The target is an archaeal DUF4258 domain-containing protein.

Target sequence: MEFVNKFNRNIRLTNERWKHITDTHPELQNLLNELGGALKEPEIVKNSVNNEDVVLFYRFYEHIYKGKYMCVVVKLNDELIITAYITDRIKRGEVVWKKN

Starting nanobody, numbered sequentially along the chain: EVQLVESGGGLVQPGGSLRLSCAASGRTSGLEAMAWFRQAPGQEREFVAGIILDLDTTLYADSVRGRFTNSRDNSKNTLYLQMNSLRAEDTAVYYCAAMRRGSPLDPDDPDDYSYWGQGTLVTVSS

A model of the two together, with the target as the first chain:
């Protein structure tokens, strides 16, 4: 399946990657819409300082564990979601884009 | 749990090559990623190269792309770093690191890596 991210690129979620995500993070089994929402309408987008190929998309959802971030990790050159998880913090790094 | 042992460091002239090895032992089936970091004196640890194990997908820091190649031998749980066209600024202690499945995945973030080797010194000097 495919999702359009904030930058209008199509990002793939393969069946293998979805199985990996739900096996390692079972709480995401019912959060596919929130995963897509974090790509399309993130609150903050970051990359690592030394690796522009991996980009992290964060969106806050009040209904997830009484307010947590969805983080979606994308390898841009492959246009592939490599993992996703729920977190209460945003990692340090270069901010690529931030919602006002 | 997991032990990582690096080898292959040494003294090499600029333009030369070295191959580093990281032997992983223990409960390696629970790993998400493995990576090489390096640390020069007075600097923080810096991501060099990594692999997402399930995807067999390699990642490289911009500073080493095209010169360094990650690979591994799955049957021996060994990660390799082939370093070509070495420069003086590549001088550092190189660390092998591994990340547990279910950890946050930012390959550049050393805080996401739970297991570390003792390091192997690479010196690039005339």
């Amino acid at each position: 399946m495919e999702f359009v991210n904030k930058f209008n690129r199509n990002i793939r979620l393969t069946n293998e990657r979805w199985k990996h995500i739900t096996d390692t993070h079972p709480e995401l089994q019912n959060l596919l819409n929130e995963l897509g929402g974090a790509l399309k309408e993130p609150e903050i987008v970051k990359n690592s300082v030394n690796n522009e190929d991996v980009v992290l998309f964060y969106r806050f959802y009040e209904h997830i564990y009484k307010g947590k971030y969805m983080c979606v990790v994308v390898k841009l050159n492959d246009e592939l979601i490599i993992t996703a998880y729920i977190t209460d913090r945003i990692k340090r790094g270069e901010v690529v884009w931030k919602k006002n | 749990e997991v032990q990582l042992v690096e080898s292959g460091g040494g003294l090499v002239q600029p333009g030369g090559s070295l191959r580093l090895s990281c032997a992983a032992s223990g409960r390696t089936s629970g790993l998400e990623a493995m990576a090489w970091f390096r640390q020069a004196p007075g600097q923080e640890r810096e991501f060099v190269a990594g692999i997402i194990l399930d995807l067999d997908t390699t990642l490289y820091a911009d500073s080493v792309r095209g010169r360094f190649t990650n690979s591994r031998d799955n049957s021996k749980n060994t990660l390799y770093l082939q370093m070509n066209s070495l420069r003086a600024e590549d001088t550092a202690v190189y660390y092998c690191a591994a990340m547990r499945r279910g950890s946050p995945l930012d390959p550049d973030d050393p805080d996401d890596y739970s297991y570390w080797g003792q390091g192997t010194l690479v010196t690039v000097s005339s």

All structures and binding outcomes here are computational predictions, and none has been measured.

The first variant is S103T/L105F, both in CDR3. Ser103 has no steady contact, while Leu105 rests against the target's Ile82 and Thr83. The pair is predicted to leave affinity about the same, and the starting design remains the template. Thr103 makes no lasting contact either. Phe105 covers the same residues and adds a backbone hydrogen bond to target Tyr85, suggesting room for a ring.

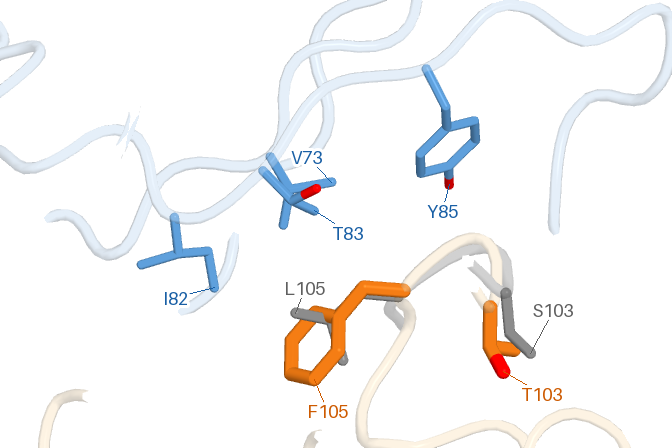
S103T/L105F near target Ile82, Thr83 and Tyr85, with old side chains gray, new ones orange and target residues blue. Each close-up shows one of several predicted models, with close polar atoms joined by dashes; a bond that most other predictions lack is treated as absent in the text.

R101H/P107M/D112Y changes three CDR3 residues. On the target, Arg101 hydrogen-bonds to His20, Pro107 lies against Val54, and Asp112 forms a salt bridge with Lys91. Compared with the template, predicted binding is far worse. No reliable pose emerges, so the new contacts are unknown. Losing a charge pair and a loop-stiffening proline could both contribute.

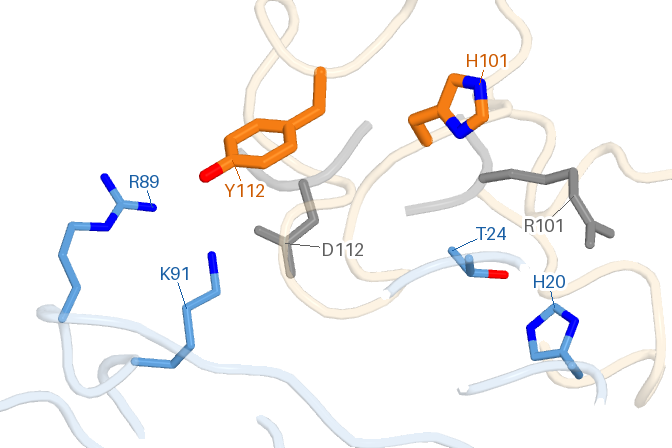
R101H and D112Y with target His20, Thr24, Arg89 and Lys91.

In L55G/T57I/S103T, CDR2 loses Leu55, which touches target Arg17, Leu80 and Ile82, and Thr57, which touches target Lys75. This binder is likely tighter and becomes the template. Gly55 and Thr103 only graze the target, but Ile57 now meets its Arg17 and Ile82. The binder's Asp54 trades its salt bridge with target Arg17 for a backbone hydrogen bond, and Thr58 gains one to target Lys75. Removing the leucine may let CDR2 settle with isoleucine as its hydrophobic contact, though no replacement is isolated.

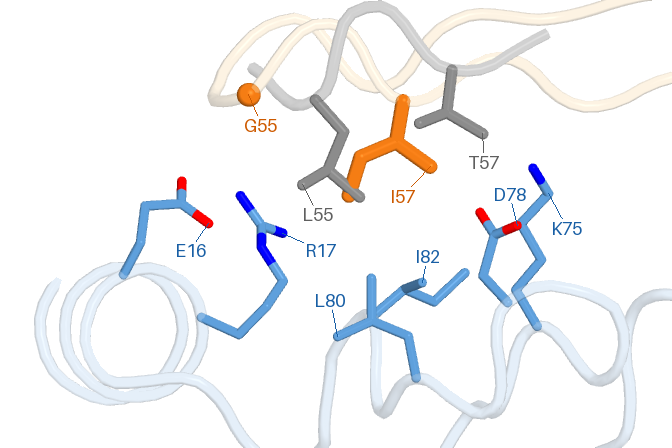
L55G and T57I with target Arg17, Lys75, Leu80 and Ile82.

R101H/D106N alters Arg101, now resting on target Thr24, and Asp106, which hydrogen-bonds to target Ser48 and lies against Leu56 and Lys91. The variant is a weaker predicted hit, and the template stays. Both new residues keep the packing, but the Ser48 bond disappears, along with three backbone-mediated bonds elsewhere. A neutral amide may suit the space beside that lysine less well than a carboxylate, although His101 could also be responsible.

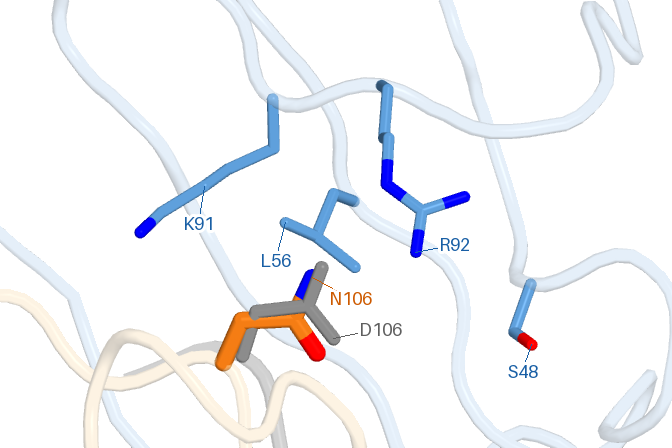
D106N with target Ser48, Leu56 and Lys91.

Next is L105S/D108N/D112Y. Leu105 contacts target Thr83 and Tyr85, Asp108 hydrogen-bonds to target Ser48 and Val49, and Asp112 pairs with target Arg89 and Lys91. These replacements sharply reduce predicted affinity and are dropped. Ser105 hardly reaches the surface, Asn108 keeps only packing on Ser48, and Tyr112 leans on Lys91 with no charge to offer. CDR3 probably suffers from losing hydrophobic bulk and polar anchors at once.

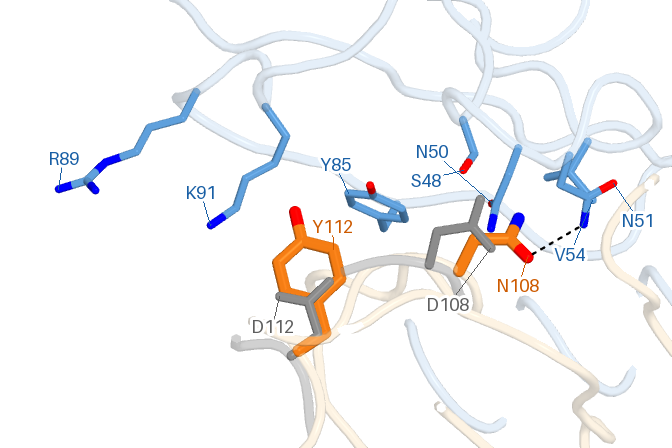
D108N and D112Y with target Ser48, Asn50, Arg89 and Lys91.

P107S/D108T replaces the proline on target Val54 and the neighboring aspartate bonded to target Ser48 and Val49. Its modelled binding is judged far worse, so the template is unchanged. The complex cannot be placed with confidence. Both variants lacking Pro107 have had this problem, which hints that it shapes the loop, though each carries other changes.

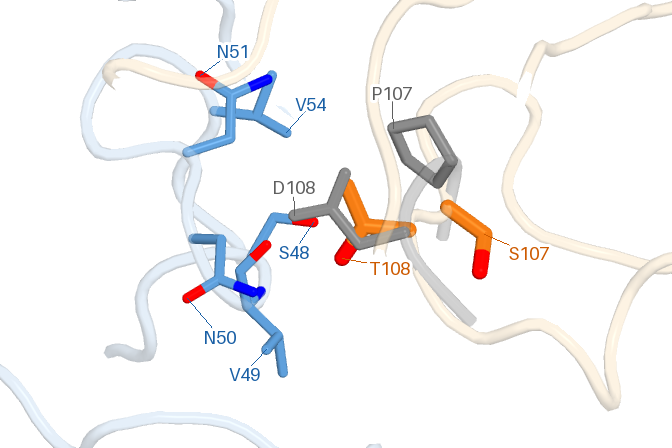
P107S/D108T laid onto the template's pose, beside target Ser48, Val49 and Val54.

E32Y/L105F replaces CDR1's Glu32, hydrogen-bonded to target His20, and the leucine on target Thr83. The binder is expected to be much looser and is set aside. Tyr32 bonds to both His20 and Thr83, and Phe105 keeps the leucine's contacts. Elsewhere, the binder loses the Pro104 backbone bond to target Lys91 and the Asp112 bridge to target Arg89, while gaining other polar contacts. Since phenylalanine was tolerated earlier, the bulky tyrosine is the likelier cause, but the contacts give no clear explanation.

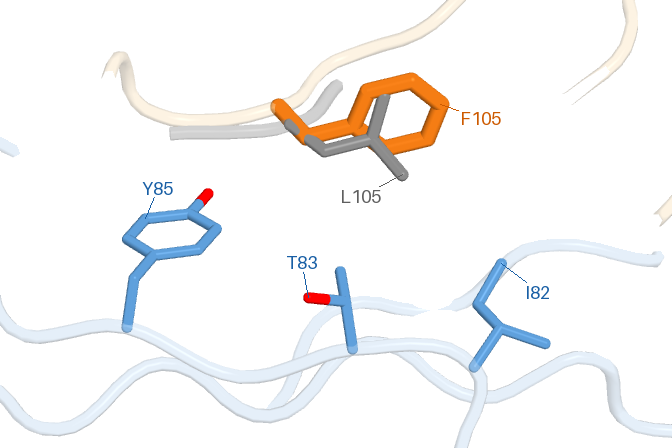
L105F with target Ile82, Thr83 and Tyr85.

P104K/D108G acts on Pro104, which lies on target Tyr85 and bonds through its backbone to Lys91, and on Asp108 beside target Ser48 and Val49. It is a stronger predicted hit and becomes the template. Lys104 keeps the proline's contacts and adds a hydrogen bond to the backbone of target Ile86. Gly108 bonds to Ser48 through its own backbone. In the framework, Phe47 reaches target Asn51 and Arg65 pairs with target Asp53, while Tyr60 and Asp62 lose backbone bonds. Lysine's reach and glycine's flexibility may both help.

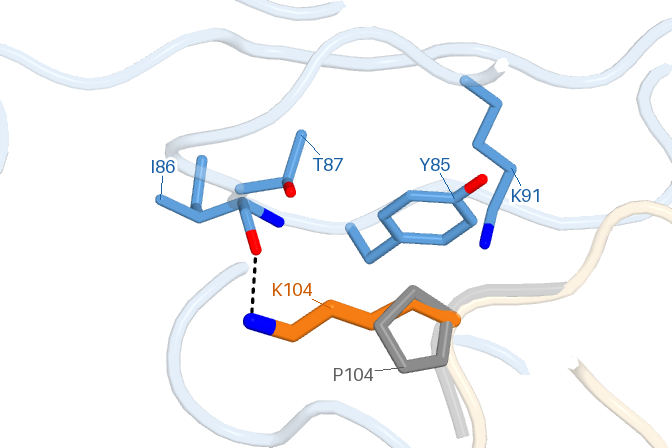
P104K with target Tyr85, Ile86 and Lys91.

R101E reverses the charge of the residue resting on target Thr24. The replacement is roughly neutral for predicted affinity and is not kept. Glu101 touches the same threonine, and the binder's Asp106 and Asp109 pick up contacts with target Val49. Charge at position 101 appears to matter little in this template.

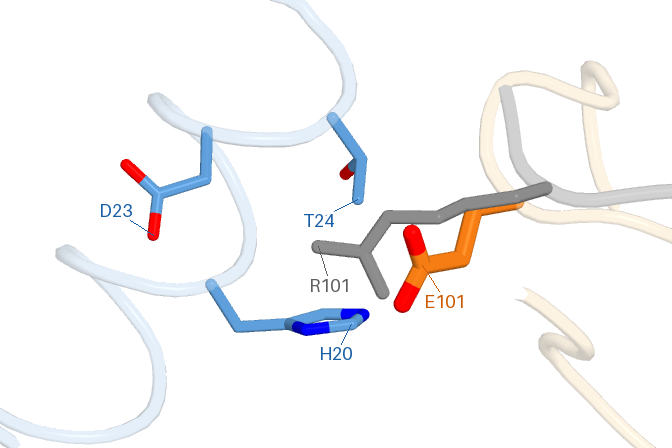
R101E with target His20, Asp23 and Thr24.

R101K/K104P/G108S changes the arginine on target Thr24, the lysine bonded to target Ile86 and the glycine bonded to target Ser48. Computed binding is worse than that of the template, which stays. Lys101 finds no steady partner, and Pro104 cannot make the Ile86 bond. Ser108 bonds to target Ser48 and Asn51, while the binder's Phe47 leaves Asn51. Undoing both recently adopted replacements plausibly explains the decline.

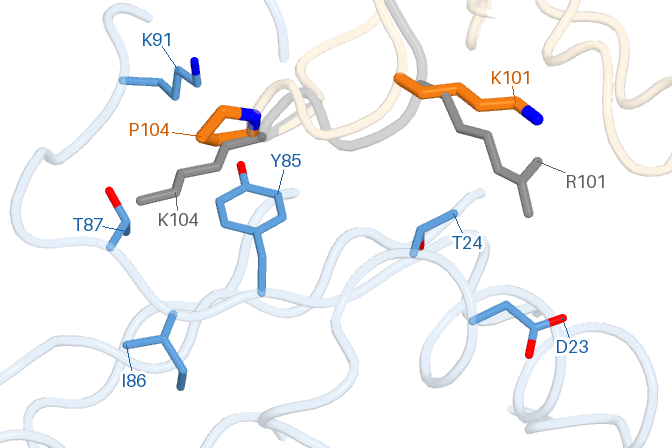
R101K and K104P with target Thr24, Tyr85, Ile86 and Lys91.

G55Q adds a side chain where glycine only brushes target Glu16 and Arg17. The binder is likely on par with the template, and glycine is retained. Gln55 hydrogen-bonds to Arg17. The binder's Asp54 regains its salt bridge with that arginine and moves away from the like-charged Glu16, but loses its bond to target His20. These changes seem to cancel, and glycine is evidently not essential.

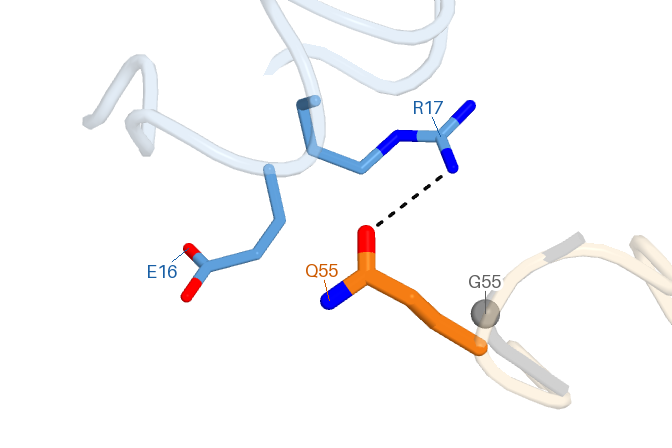
G55Q with target Glu16 and Arg17.

I57T/G108N replaces the isoleucine against target Arg17 and the glycine at target Ser48. It is a much weaker predicted hit and is discarded. Thr57 turns to target Lys75, and Asn108 bonds to target Ser48 and Asn51. Despite some new hydrogen bonds, the binder loses three contacts adopted earlier: Phe47 with Asn51, Thr58 with Lys75 and Arg65 with Asp53. Phe47 also left when serine occupied position 108, so a side chain there may compete for Asn51.

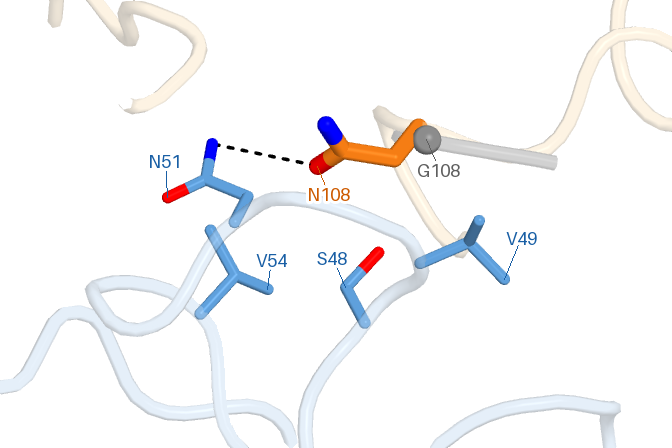
G108N with target Ser48, Val49 and Asn51.

L59F enlarges the CDR2 leucine lying on target Val54 and Lys75. Predicted affinity is essentially unchanged, and leucine stays. Phe59 keeps both contacts and extends to target Ile82, while the framework exchanges Phe47's packing for hydrogen bonds to target Asn50 and Asn51. This patch seems to accept either hydrophobic side chain without rewarding extra size.

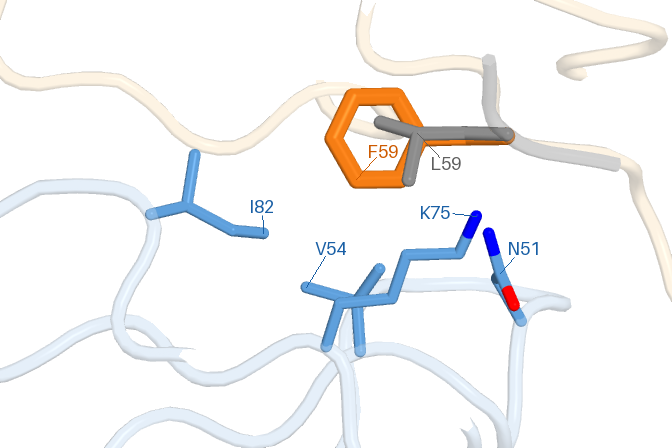
L59F with target Val54, Lys75 and Ile82.

D54S/I57L/L59Y lies wholly in CDR2. Asp54 bonds to target Arg17 and His20 near Glu16, Ile57 touches Arg17, and Leu59 touches target Val54 and Lys75. Modelled binding is judged far worse, and the template is kept. Yet Ser54 still bonds to Arg17 and His20, Leu57 adds target Leu80, and Tyr59 adds target Ile82. These contacts do not account for the drop. Lost charge, altered branching or a poorly placed hydroxyl are all possible causes.

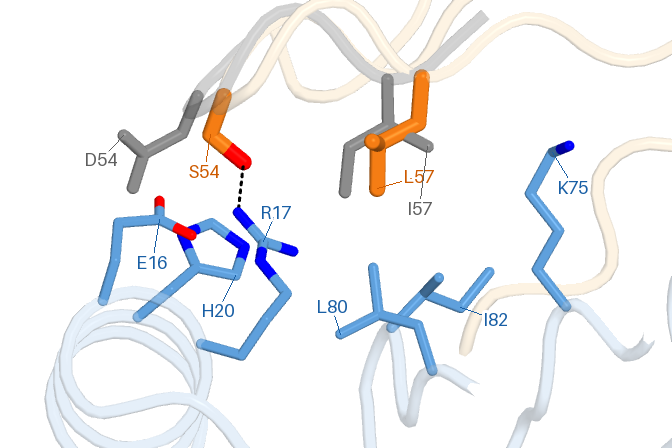
D54S and I57L with target Glu16, Arg17, His20 and Leu80.

L105F, this time alone, replaces the leucine that rests on target Thr83 and bonds through its backbone to Tyr85. The binder is likely tighter and becomes the template. Phe105 keeps both contacts, while the binder's Ile57 gains target Leu80 and Asp106 bonds to the backbone of target Val49. The ring may fill its site more fully. No benefit showed in the earlier variants carrying it, so the effect probably depends on the surrounding residues.

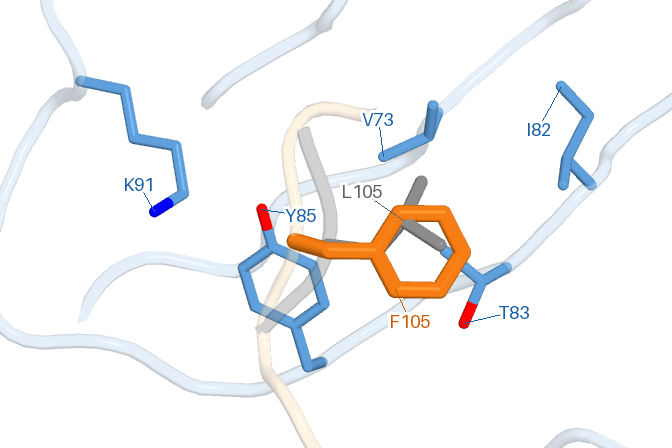
L105F with target Val73, Thr83 and Tyr85.

T58G/L59Y changes Thr58, whose backbone bonds to target Lys75, and Leu59 on target Val54 and Lys75. The pair greatly reduces predicted affinity and is not adopted. Gly58 preserves the backbone bond, but Tyr59 makes only glancing contact, and the binder's Ile57 leaves target Leu80. Glycine may loosen the strand. Both variants with Tyr59 fare badly whereas phenylalanine was tolerated, which also casts suspicion on the hydroxyl.

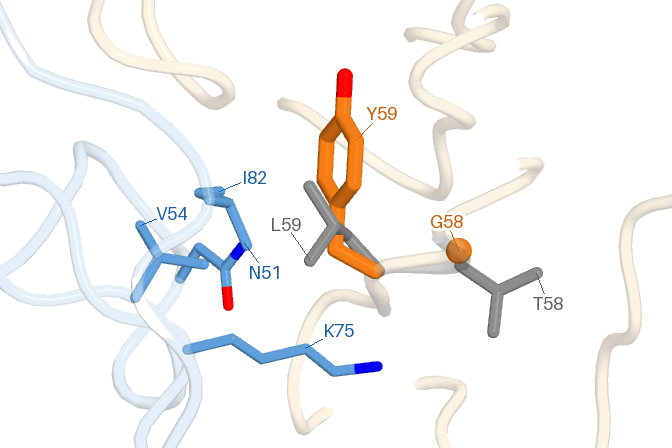
T58G/L59Y with target Asn51, Val54, Lys75 and Ile82.

I57T/K104P restores two starting residues, removing the isoleucine on target Arg17 and Leu80 and the lysine contacting target Tyr85, Ile86 and Lys91. It is a far weaker predicted hit, and the template stands. Thr57 scarcely touches the target, and Pro104 keeps only Tyr85. Each reversion has now appeared in two poorer variants, supporting roles for both residues without separating them.

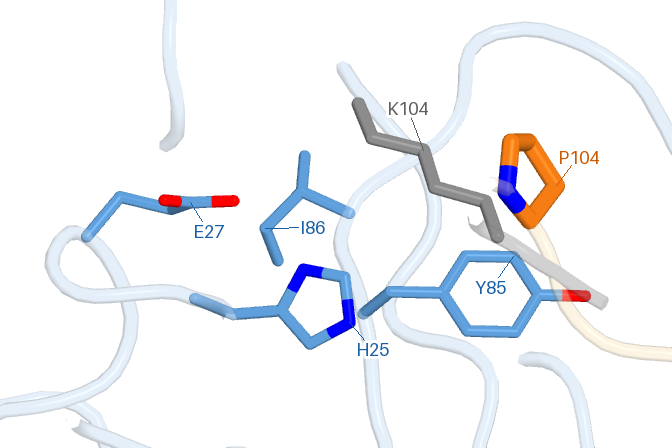
K104P with target Tyr85 and Ile86.

The best design overall is L55G/T57I/S103T/P104K/L105F/D108G. It has a confidently modelled interface and is predicted to bind far better than the start.

Final sequence: EVQLVESGGGLVQPGGSLRLSCAASGRTSGLEAMAWFRQAPGQEREFVAGIILDGDITLYADSVRGRFTNSRDNSKNTLYLQMNSLRAEDTAVYYCAAMRRGTKFDPGDPDDYSYWGQGTLVTVSS

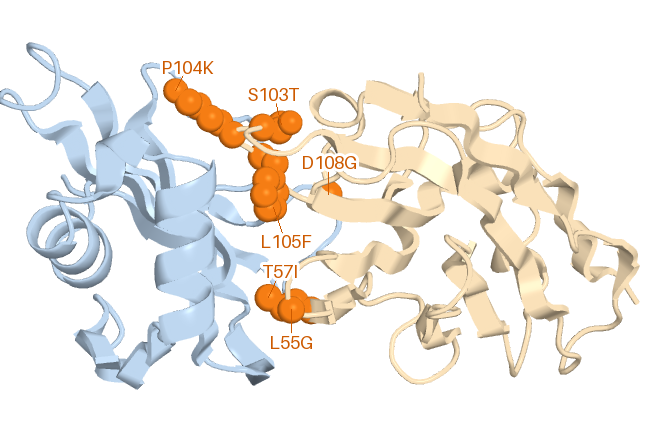
The whole final complex, with the target pale blue, the binder pale orange and side chains that differ from the start as orange spheres.

Against this target, the predictions favor hydrophobic contacts along its strands, bordered by polar anchors. In CDR2, that means isoleucine at 57 against target Arg17 and Leu80, and leucine or phenylalanine at 59 on target Val54 and Lys75. Between them, Thr58 supplies a backbone bond to Lys75. The binder's Glu32 and Asp54 hold target His20, and framework Phe47 and Arg65 meet target Asn51 and Asp53.

In CDR3, the favored residues are lysine at 104 reaching the backbone of target Ile86, phenylalanine at 105 on target Thr83, proline at 107 on target Val54, and glycine at 108 beside target Ser48. Aspartates at 106, 109 and 112 complement the target's Lys91 and Arg92. Position 55 accepts glycine or glutamine, and 101 accepts arginine or glutamate.

The predictions discourage tyrosine at 32, 59 or 112, serine at 105, removing Pro107, neutralizing Asp54 or Asp106, and returning to Thr57 or Pro104. These cautions all come from combined replacements, so each is tentative. Extra contacts alone are a poor guide, since several variants gain hydrogen bonds and are still predicted to bind less well.